A histidine in a loop, next to a hydrophobic patch and an open strand edge, marked this site on the 3-hydroxyacyl-ACP dehydratase from Myroides.

Target sequence: MLIDNFYEVVNLEETTANQYTALVRLNTTHDVFKGHFPNNPVMPGICMMQIIKELSESISKCELFMEQVINVKFMALINPEKCNELTFSLQVDEVDEIVKVKSTIDFVGTIALKMSSTYNKK

Starting minibinder, 86 residues: GNFKEVEFNENLVFSENLSKKEVKKQAKKIVKKGDKLIDKYLKNNPSLRKKLKKILKKLKKNPKKSQFQKVVFEILDIIMVAIFQQ

Folding the sequences together gives this model.
Amino acid sequence: MLIDNFYEVVNLEETTANQYTALVRLNTTHDVFKGHFPNNPVMPGICMMQIIKELSESISKCELFMEQVINVKFMALINPEKCNELTFSLQVDEVDEIVKVKSTIDFVGTIALKMSSTYNKK
Amino acid sequence: GNFKEVEFNENLVFSENLSKKEVKKQAKKIVKKGDKLIDKYLKNNPSLRKKLKKILKKLKKNPKKSQFQKVVFEILDIIMVAIFQQ
Repeated sequence: MLIDNFYEVVNLEETTANQYTALVRLNTTHDVFKGHFPNNPVMPGICMMQIIKELSESISKCELFMEQVINVKFMALINPEKCNELTFSLQVDEVDEIVKVKSTIDFVGTIALKMSSTYNKK
Repeated sequence: GNFKEVEFNENLVFSENLSKKEVKKQAKKIVKKGDKLIDKYLKNNPSLRKKLKKILKKLKKNPKKSQFQKVVFEILDIIMVAIFQQ
């Protein structure tokens, strides 16, 4: 289950068929940022992955289990002290019990992460 | 400019019914790719290289599927901080 009170989804919109955009606002005072890393808050990649999963669950309207991580690319640090807003872009393709997601996370106009993953519906 | 990025491009499978043999195989893939990333990006930081390779050795010795994501993202996070902040 998700880290309590870590983020909120400001909006989640389908921009075109199977394409979604979400504006996410982080709780910059959350204990996660105190531990990762002390005096150097950086959003953990595992938290990025968990938010992508939860957005995908909202889109597919079911609980998901991560089946595969095909590829992940980190391209910038997310510093919550610089800005607390992230834009997630998700391409979500559902076939039967498989949900395939291609994700990007934009932070202050820079792509911070790209990830390809598959999930099973539960 | 000079674009910095760190990519983990091994297809990792987390299915519920992975055999003990497949779990070991996935752990080996993580260790192999992690070692390459550490060698590529932390050439001039022997202390940090030693620390991260120790994490990978622990995973190889006692492979657990529940640790795969944590290990992969922990190594990537540390490499990213090292690259972007020095």

All structures and binding changes here were computed from modelled interfaces, not measured. The binder's first strand and following loop paired with the target backbone between E67 and F74, while its third helix lay across target M49, F74 and that histidine, H36. Each mutant was made from the best design so far, the template.

## Mutant 1

E7->V replaced a strand residue hydrogen-bonded to target N71, and D77->Q a helix residue bonded to target H36 and the G45 backbone. Predicted affinity fell sharply. The N71 and H36 bonds both disappeared, a plausible cost, although the glutamine reached the backbone of target M43 and G45.

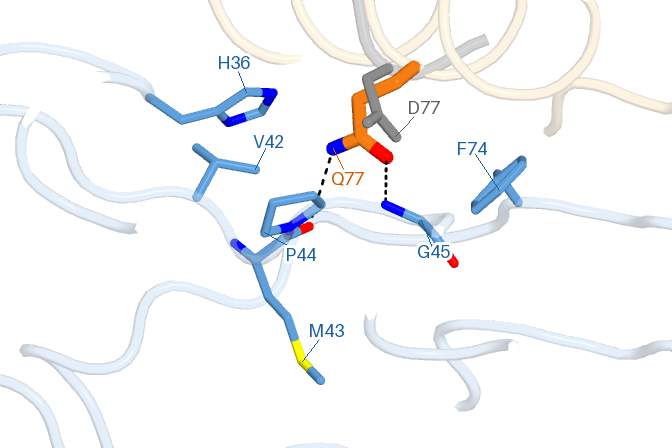
D77->Q, with the old side chain gray, the new one orange, and target residues including H36, M43 and G45 blue. Only one of the repeated predictions is pictured each time, with dashes for its possible hydrogen bonds; a bond that most other predictions lack is treated as absent in the text.

## Mutant 2

In the loop, N9->Y changed a residue that grazed target I70 and N71, and L12->E one whose backbone paired with target V69. This binder was predicted to engage far less tightly than the template. It could not be placed reliably, so no contacts explained the loss.

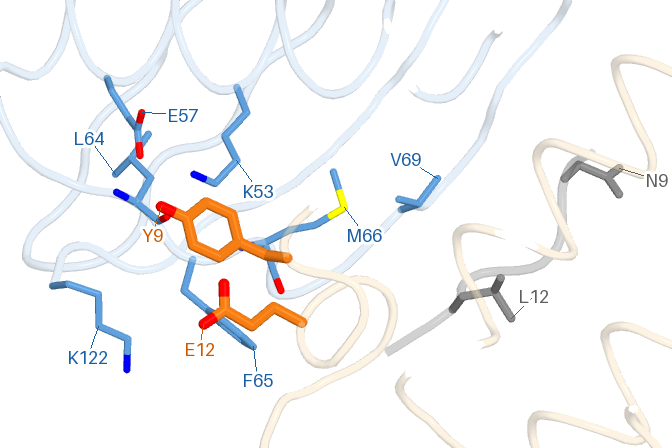
N9->Y and L12->E, laid onto the template's pose near target M66 and V69.

## Mutant 3

F8->L altered the backbone partner of target V72, and D77->G removed the carboxylate facing target H36. Grafting these onto the template greatly loosened its modelled grip. No trustworthy pose emerged, but glycine may have both forfeited the polar contacts and weakened the helix.

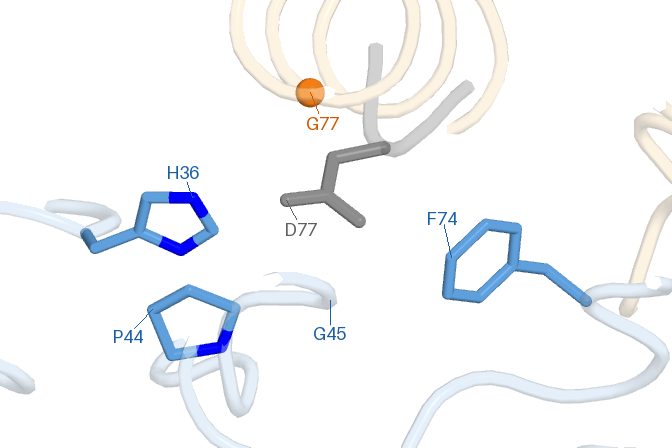
D77->G beside target H36, P44, G45 and F74.

## Mutant 4

F8->G, opposite target V72, came with two helix mutations: F73->Y, in the patch around target I46, M49 and V72, and L76->F, against target F74. This form was predicted to grip much less tightly. The pose shifted, with the tyrosine bonding to target Q50, the new phenylalanine taking over part of the patch, and the glycine losing its backbone pairing. Extra helix bulk and a floppier strand could both have contributed.

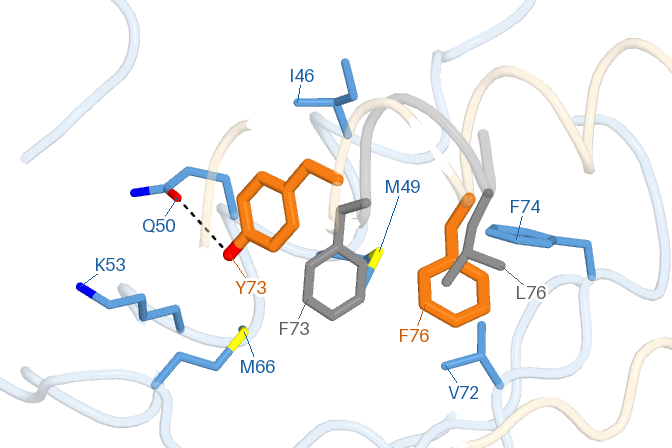
F73->Y and L76->F near target M49, Q50 and F74, with the old binder laid onto the new pose.

## Mutant 5

V6->E changed the backbone partner of target F74, and N11->W a loop residue touching target Q68 and I70. The mutant was expected to fall far short of the template. Neither new residue held a steady contact, and the bonds to target N71 and V72 also went, suggesting that the strand had partly peeled away.

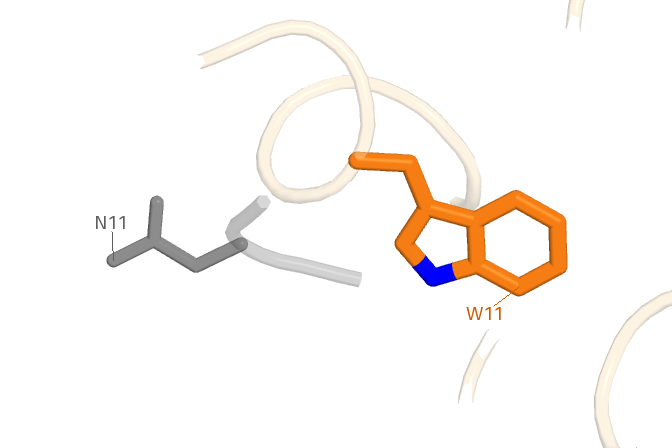
N11->W, with the old binder laid onto the new pose and no target residue near enough to draw.

## Mutant 6

N11->P replaced the loop's hydrogen-bond partner for target Q68, and Q69->I a helix residue resting on target M49. Computed affinity improved, and this became the template. The proline lay against target Q68, while the isoleucine reached target I46, M49 and V69. A nonpolar side chain probably suited that greasy surface, though proline may also have helped by stiffening the loop.

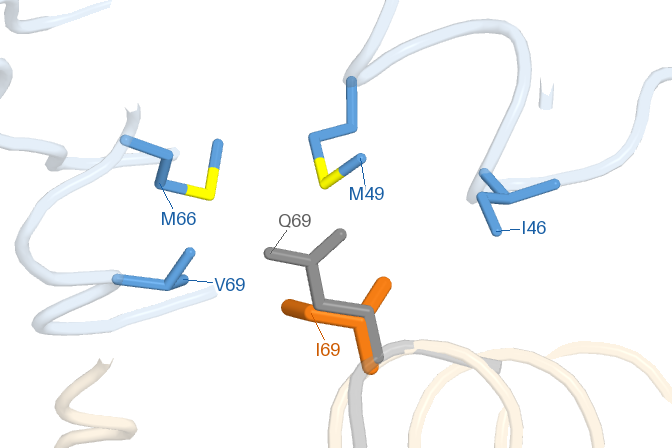
Q69->I among target I46, M49, M66 and V69.

## Mutant 7

L12->V shortened the residue paired with target V69, and M80->F enlarged a helix residue covering target F74, M75 and A76. This binder was predicted to engage about as tightly as the template, which was kept. Valine retained the backbone bond but lost its packing, while phenylalanine added target L77; the effects may have cancelled.

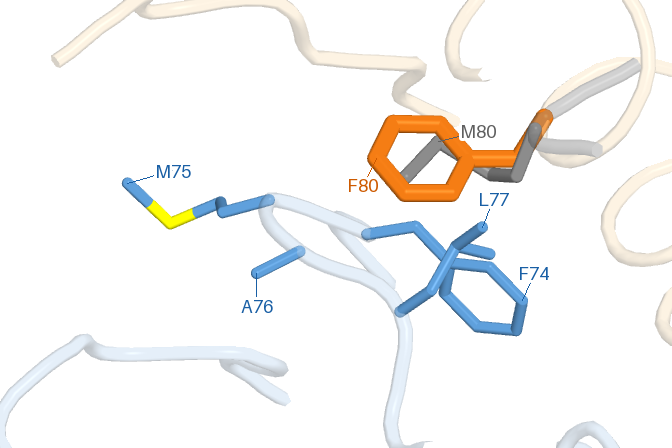
M80->F against target F74, M75, A76 and L77.

## Mutant 8

E10->I, P11->F and L12->F rewrote the loop running along target Q68, V69 and I70. Adding them loosened the predicted grip considerably. The backbone bond to target V69 vanished, and binder V13 left target Q68. Three bulky neighbours probably distorted the loop.

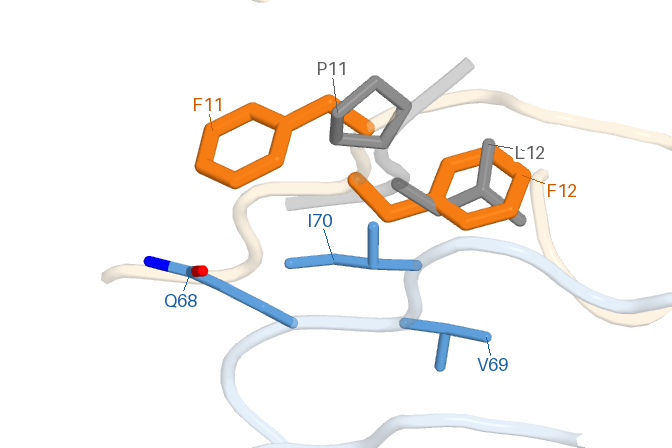
L12->F and P11->F beside target Q68, V69 and I70.

## Mutant 9

E5->I replaced a loop residue salt-bridged to target K73, and D77->E lengthened the acid facing target H36. This form gripped much less tightly in the model. The salt bridge was gone; glutamate kept both hydrogen bonds but no longer packed against the histidine. Either the lost charge pair or the longer reach could have been responsible.

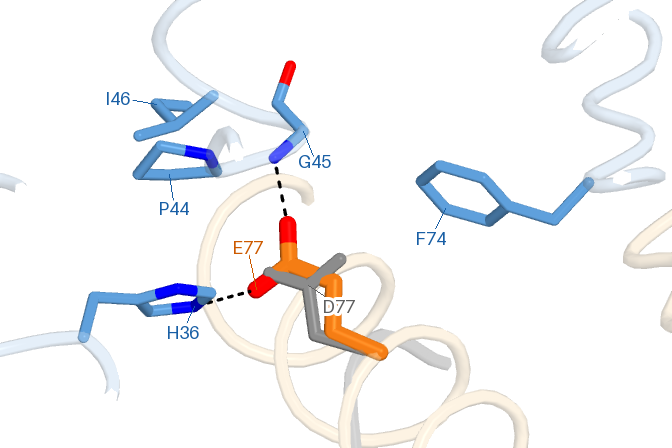
D77->E near target H36, P44, G45 and F74.

## Mutant 10

I69->W and D77->Y put large rings at helix positions touching target I46, M49 and V69, and target H36, P44 and G45, respectively. Expected binding fell well below the template's. Tryptophan traded target I46 for V72, and tyrosine lay against target H36, F37 and V42 without either hydrogen bond. Packing apparently could not replace those polar contacts.

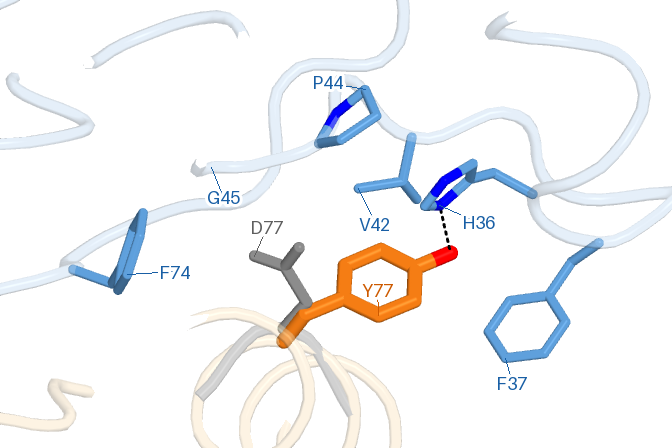
D77->Y among target H36, F37 and V42.

## Mutant 11

V6->M changed the strand residue paired with target F74, and E7->A trimmed the one touching target N71 and K73. Predicted affinity was roughly maintained, and the template stayed. Methionine preserved the backbone bond while alanine lost the bond to target N71, suggesting that main-chain pairing mattered more here.

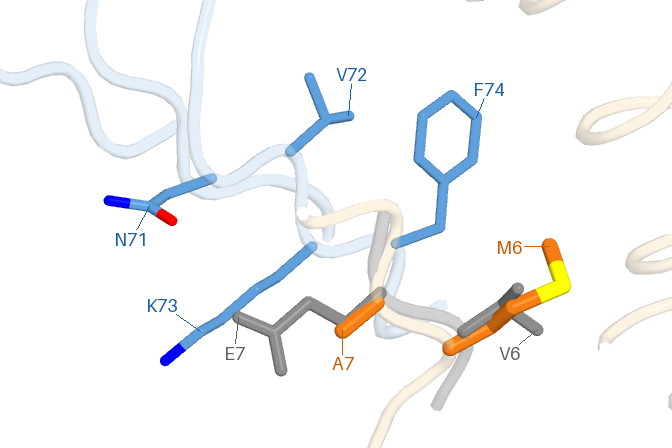
V6->M and E7->A along target N71, V72, K73 and F74.

## Mutant 12

P11->V and V13->Q changed two loop residues resting on target Q68, and F14->Y one against target M66 and E67. The binder bearing them was predicted to engage less tightly. Valine moved to target I70, glutamine bonded to target Q68, and tyrosine kept the old contacts. Nothing there clearly explained the decline, though proline's rigidity may have been missed.

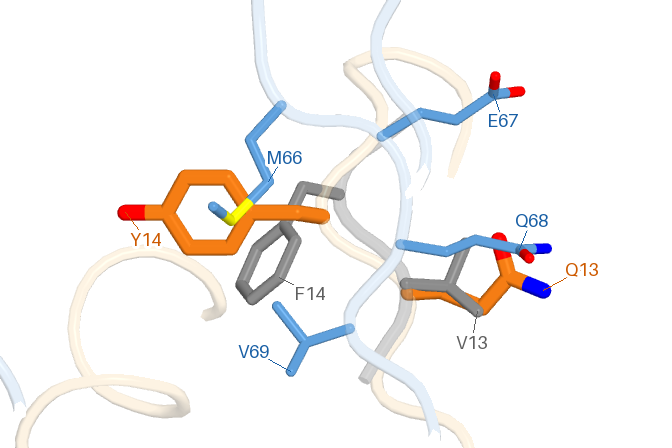
F14->Y and V13->Q beside target M66, E67 and Q68.

## Mutant 13

E10->Q, at the fringe of target V69 and I70, accompanied F73->Y in the hydrophobic patch and D77->G opposite target H36. Together they greatly weakened the template's computed grip. This time tyrosine kept the phenylalanine's contacts, whereas glycine made no lasting ones. The missing aspartate was the likeliest cause, although burying a hydroxyl could also have hurt.

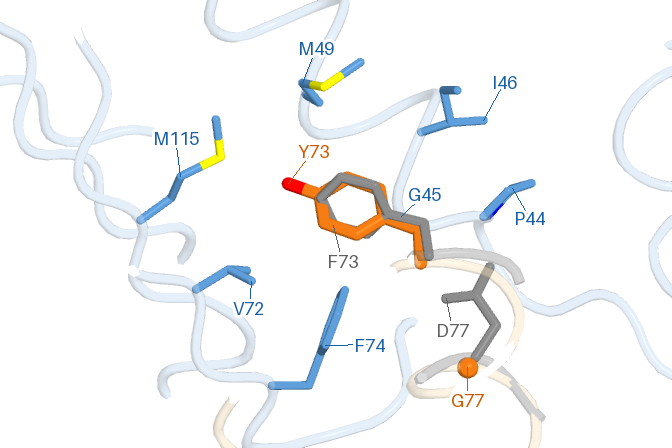
F73->Y and D77->G near target P44, G45, M49 and F74.

## Mutant 14

E10->A changed the same fringe position, F14->Y the ring on target M66 and E67, and F73->N the ring spanning the hydrophobic patch. This form was predicted to hold less tightly. The loop contacts persisted, but asparagine did not reach target V72 or F74, probably leaving the patch underfilled.

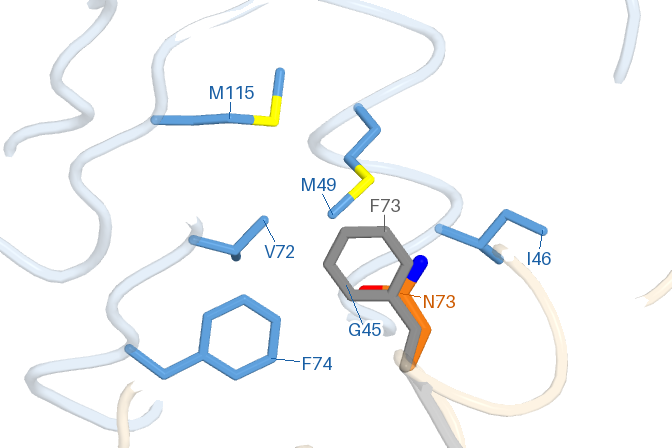
F73->N among target I46, M49, V72 and F74.

## Mutant 15

V6->Y and E7->L altered the strand residues bonded to target F74 and N71, and D77->Q again replaced the partner of target H36. The mutant was expected to trail the template by a wide margin. All three bonds were lost. Since mutant 11 had tolerated losing the one to target N71, the other two seemed more important.

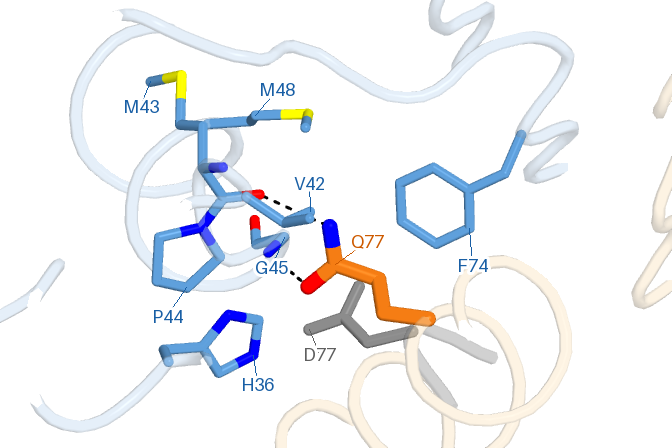
D77->Q near target H36, M43, G45 and F74.

## Mutant 16

F8->L, opposite target V72, came with D77->I, opposite target H36 and G45. Modelled affinity dropped steeply. Leucine kept the backbone pairing, but isoleucine's side chain could not hydrogen-bond. Binder E74 picked up target H36 instead, apparently without making up the difference.

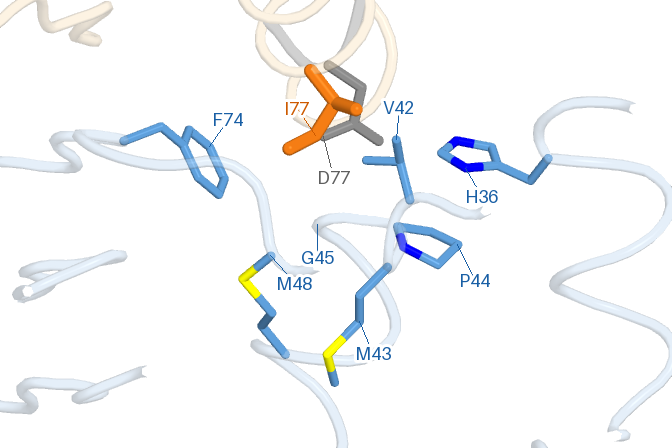
D77->I beside target H36, G45 and F74.

## Mutant 17

N9->D changed a loop residue skimming target I70 and N71, L12->I the partner of target V69, and K70->F a helix residue with no stable contact. This binder was predicted to engage more tightly than the template and replaced it. The aspartate stayed peripheral, isoleucine kept the backbone bond, and phenylalanine settled on target I46. Wider hydrophobic coverage was a plausible reason, though no mutant isolated it.

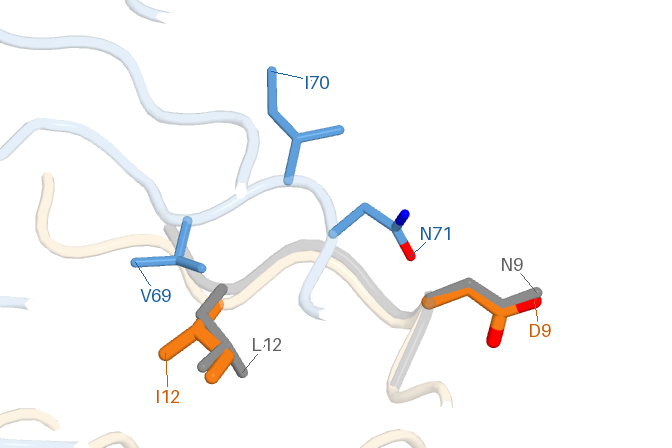
L12->I and N9->D beside target V69, I70 and N71.

## The resulting design

Mutant 17 was the best overall, carrying N9->D, N11->P, L12->I, Q69->I and K70->F. Its interface was modelled with confidence, and its predicted binding was far better than the starting design's.

Final sequence: GNFKEVEFDEPIVFSENLSKKEVKKQAKKIVKKGDKLIDKYLKNNPSLRKKLKKILKKLKKNPKKSQFIFVVFEILDIIMVAIFQQ

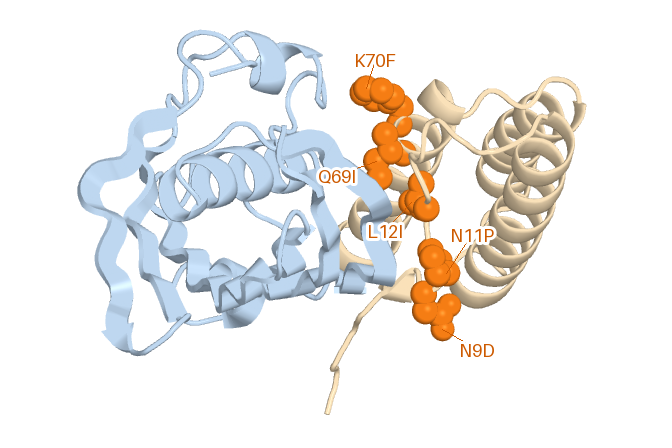
The final complex, with the target pale blue, the binder pale orange, and side chains that differ from the start as orange spheres.

## What the target wanted

The predictions favored backbone pairing from binder positions 6, 8, 12 and 14 to target F74, V72, V69 and E67, with an acid at position 5 beside target K73. Modest side-chain changes at positions 6, 7 and 12 were tolerated where that pairing survived, and proline suited position 11.

On the binder's helix, they favored nonpolar I69, F70 and F73 over the patch around target I46 and M49, with L76, M80, V81 and F84 continuing the hydrophobic face. Position 77 appeared to need a short acid reaching both target H36 and the G45 backbone. Every mutant lacking that aspartate fared far worse, although each also carried other mutations.

The predictions argued against replacing binder D77, adding polarity at position 73, crowding the loop with large rings, and any strand mutation that broke the backbone pairing.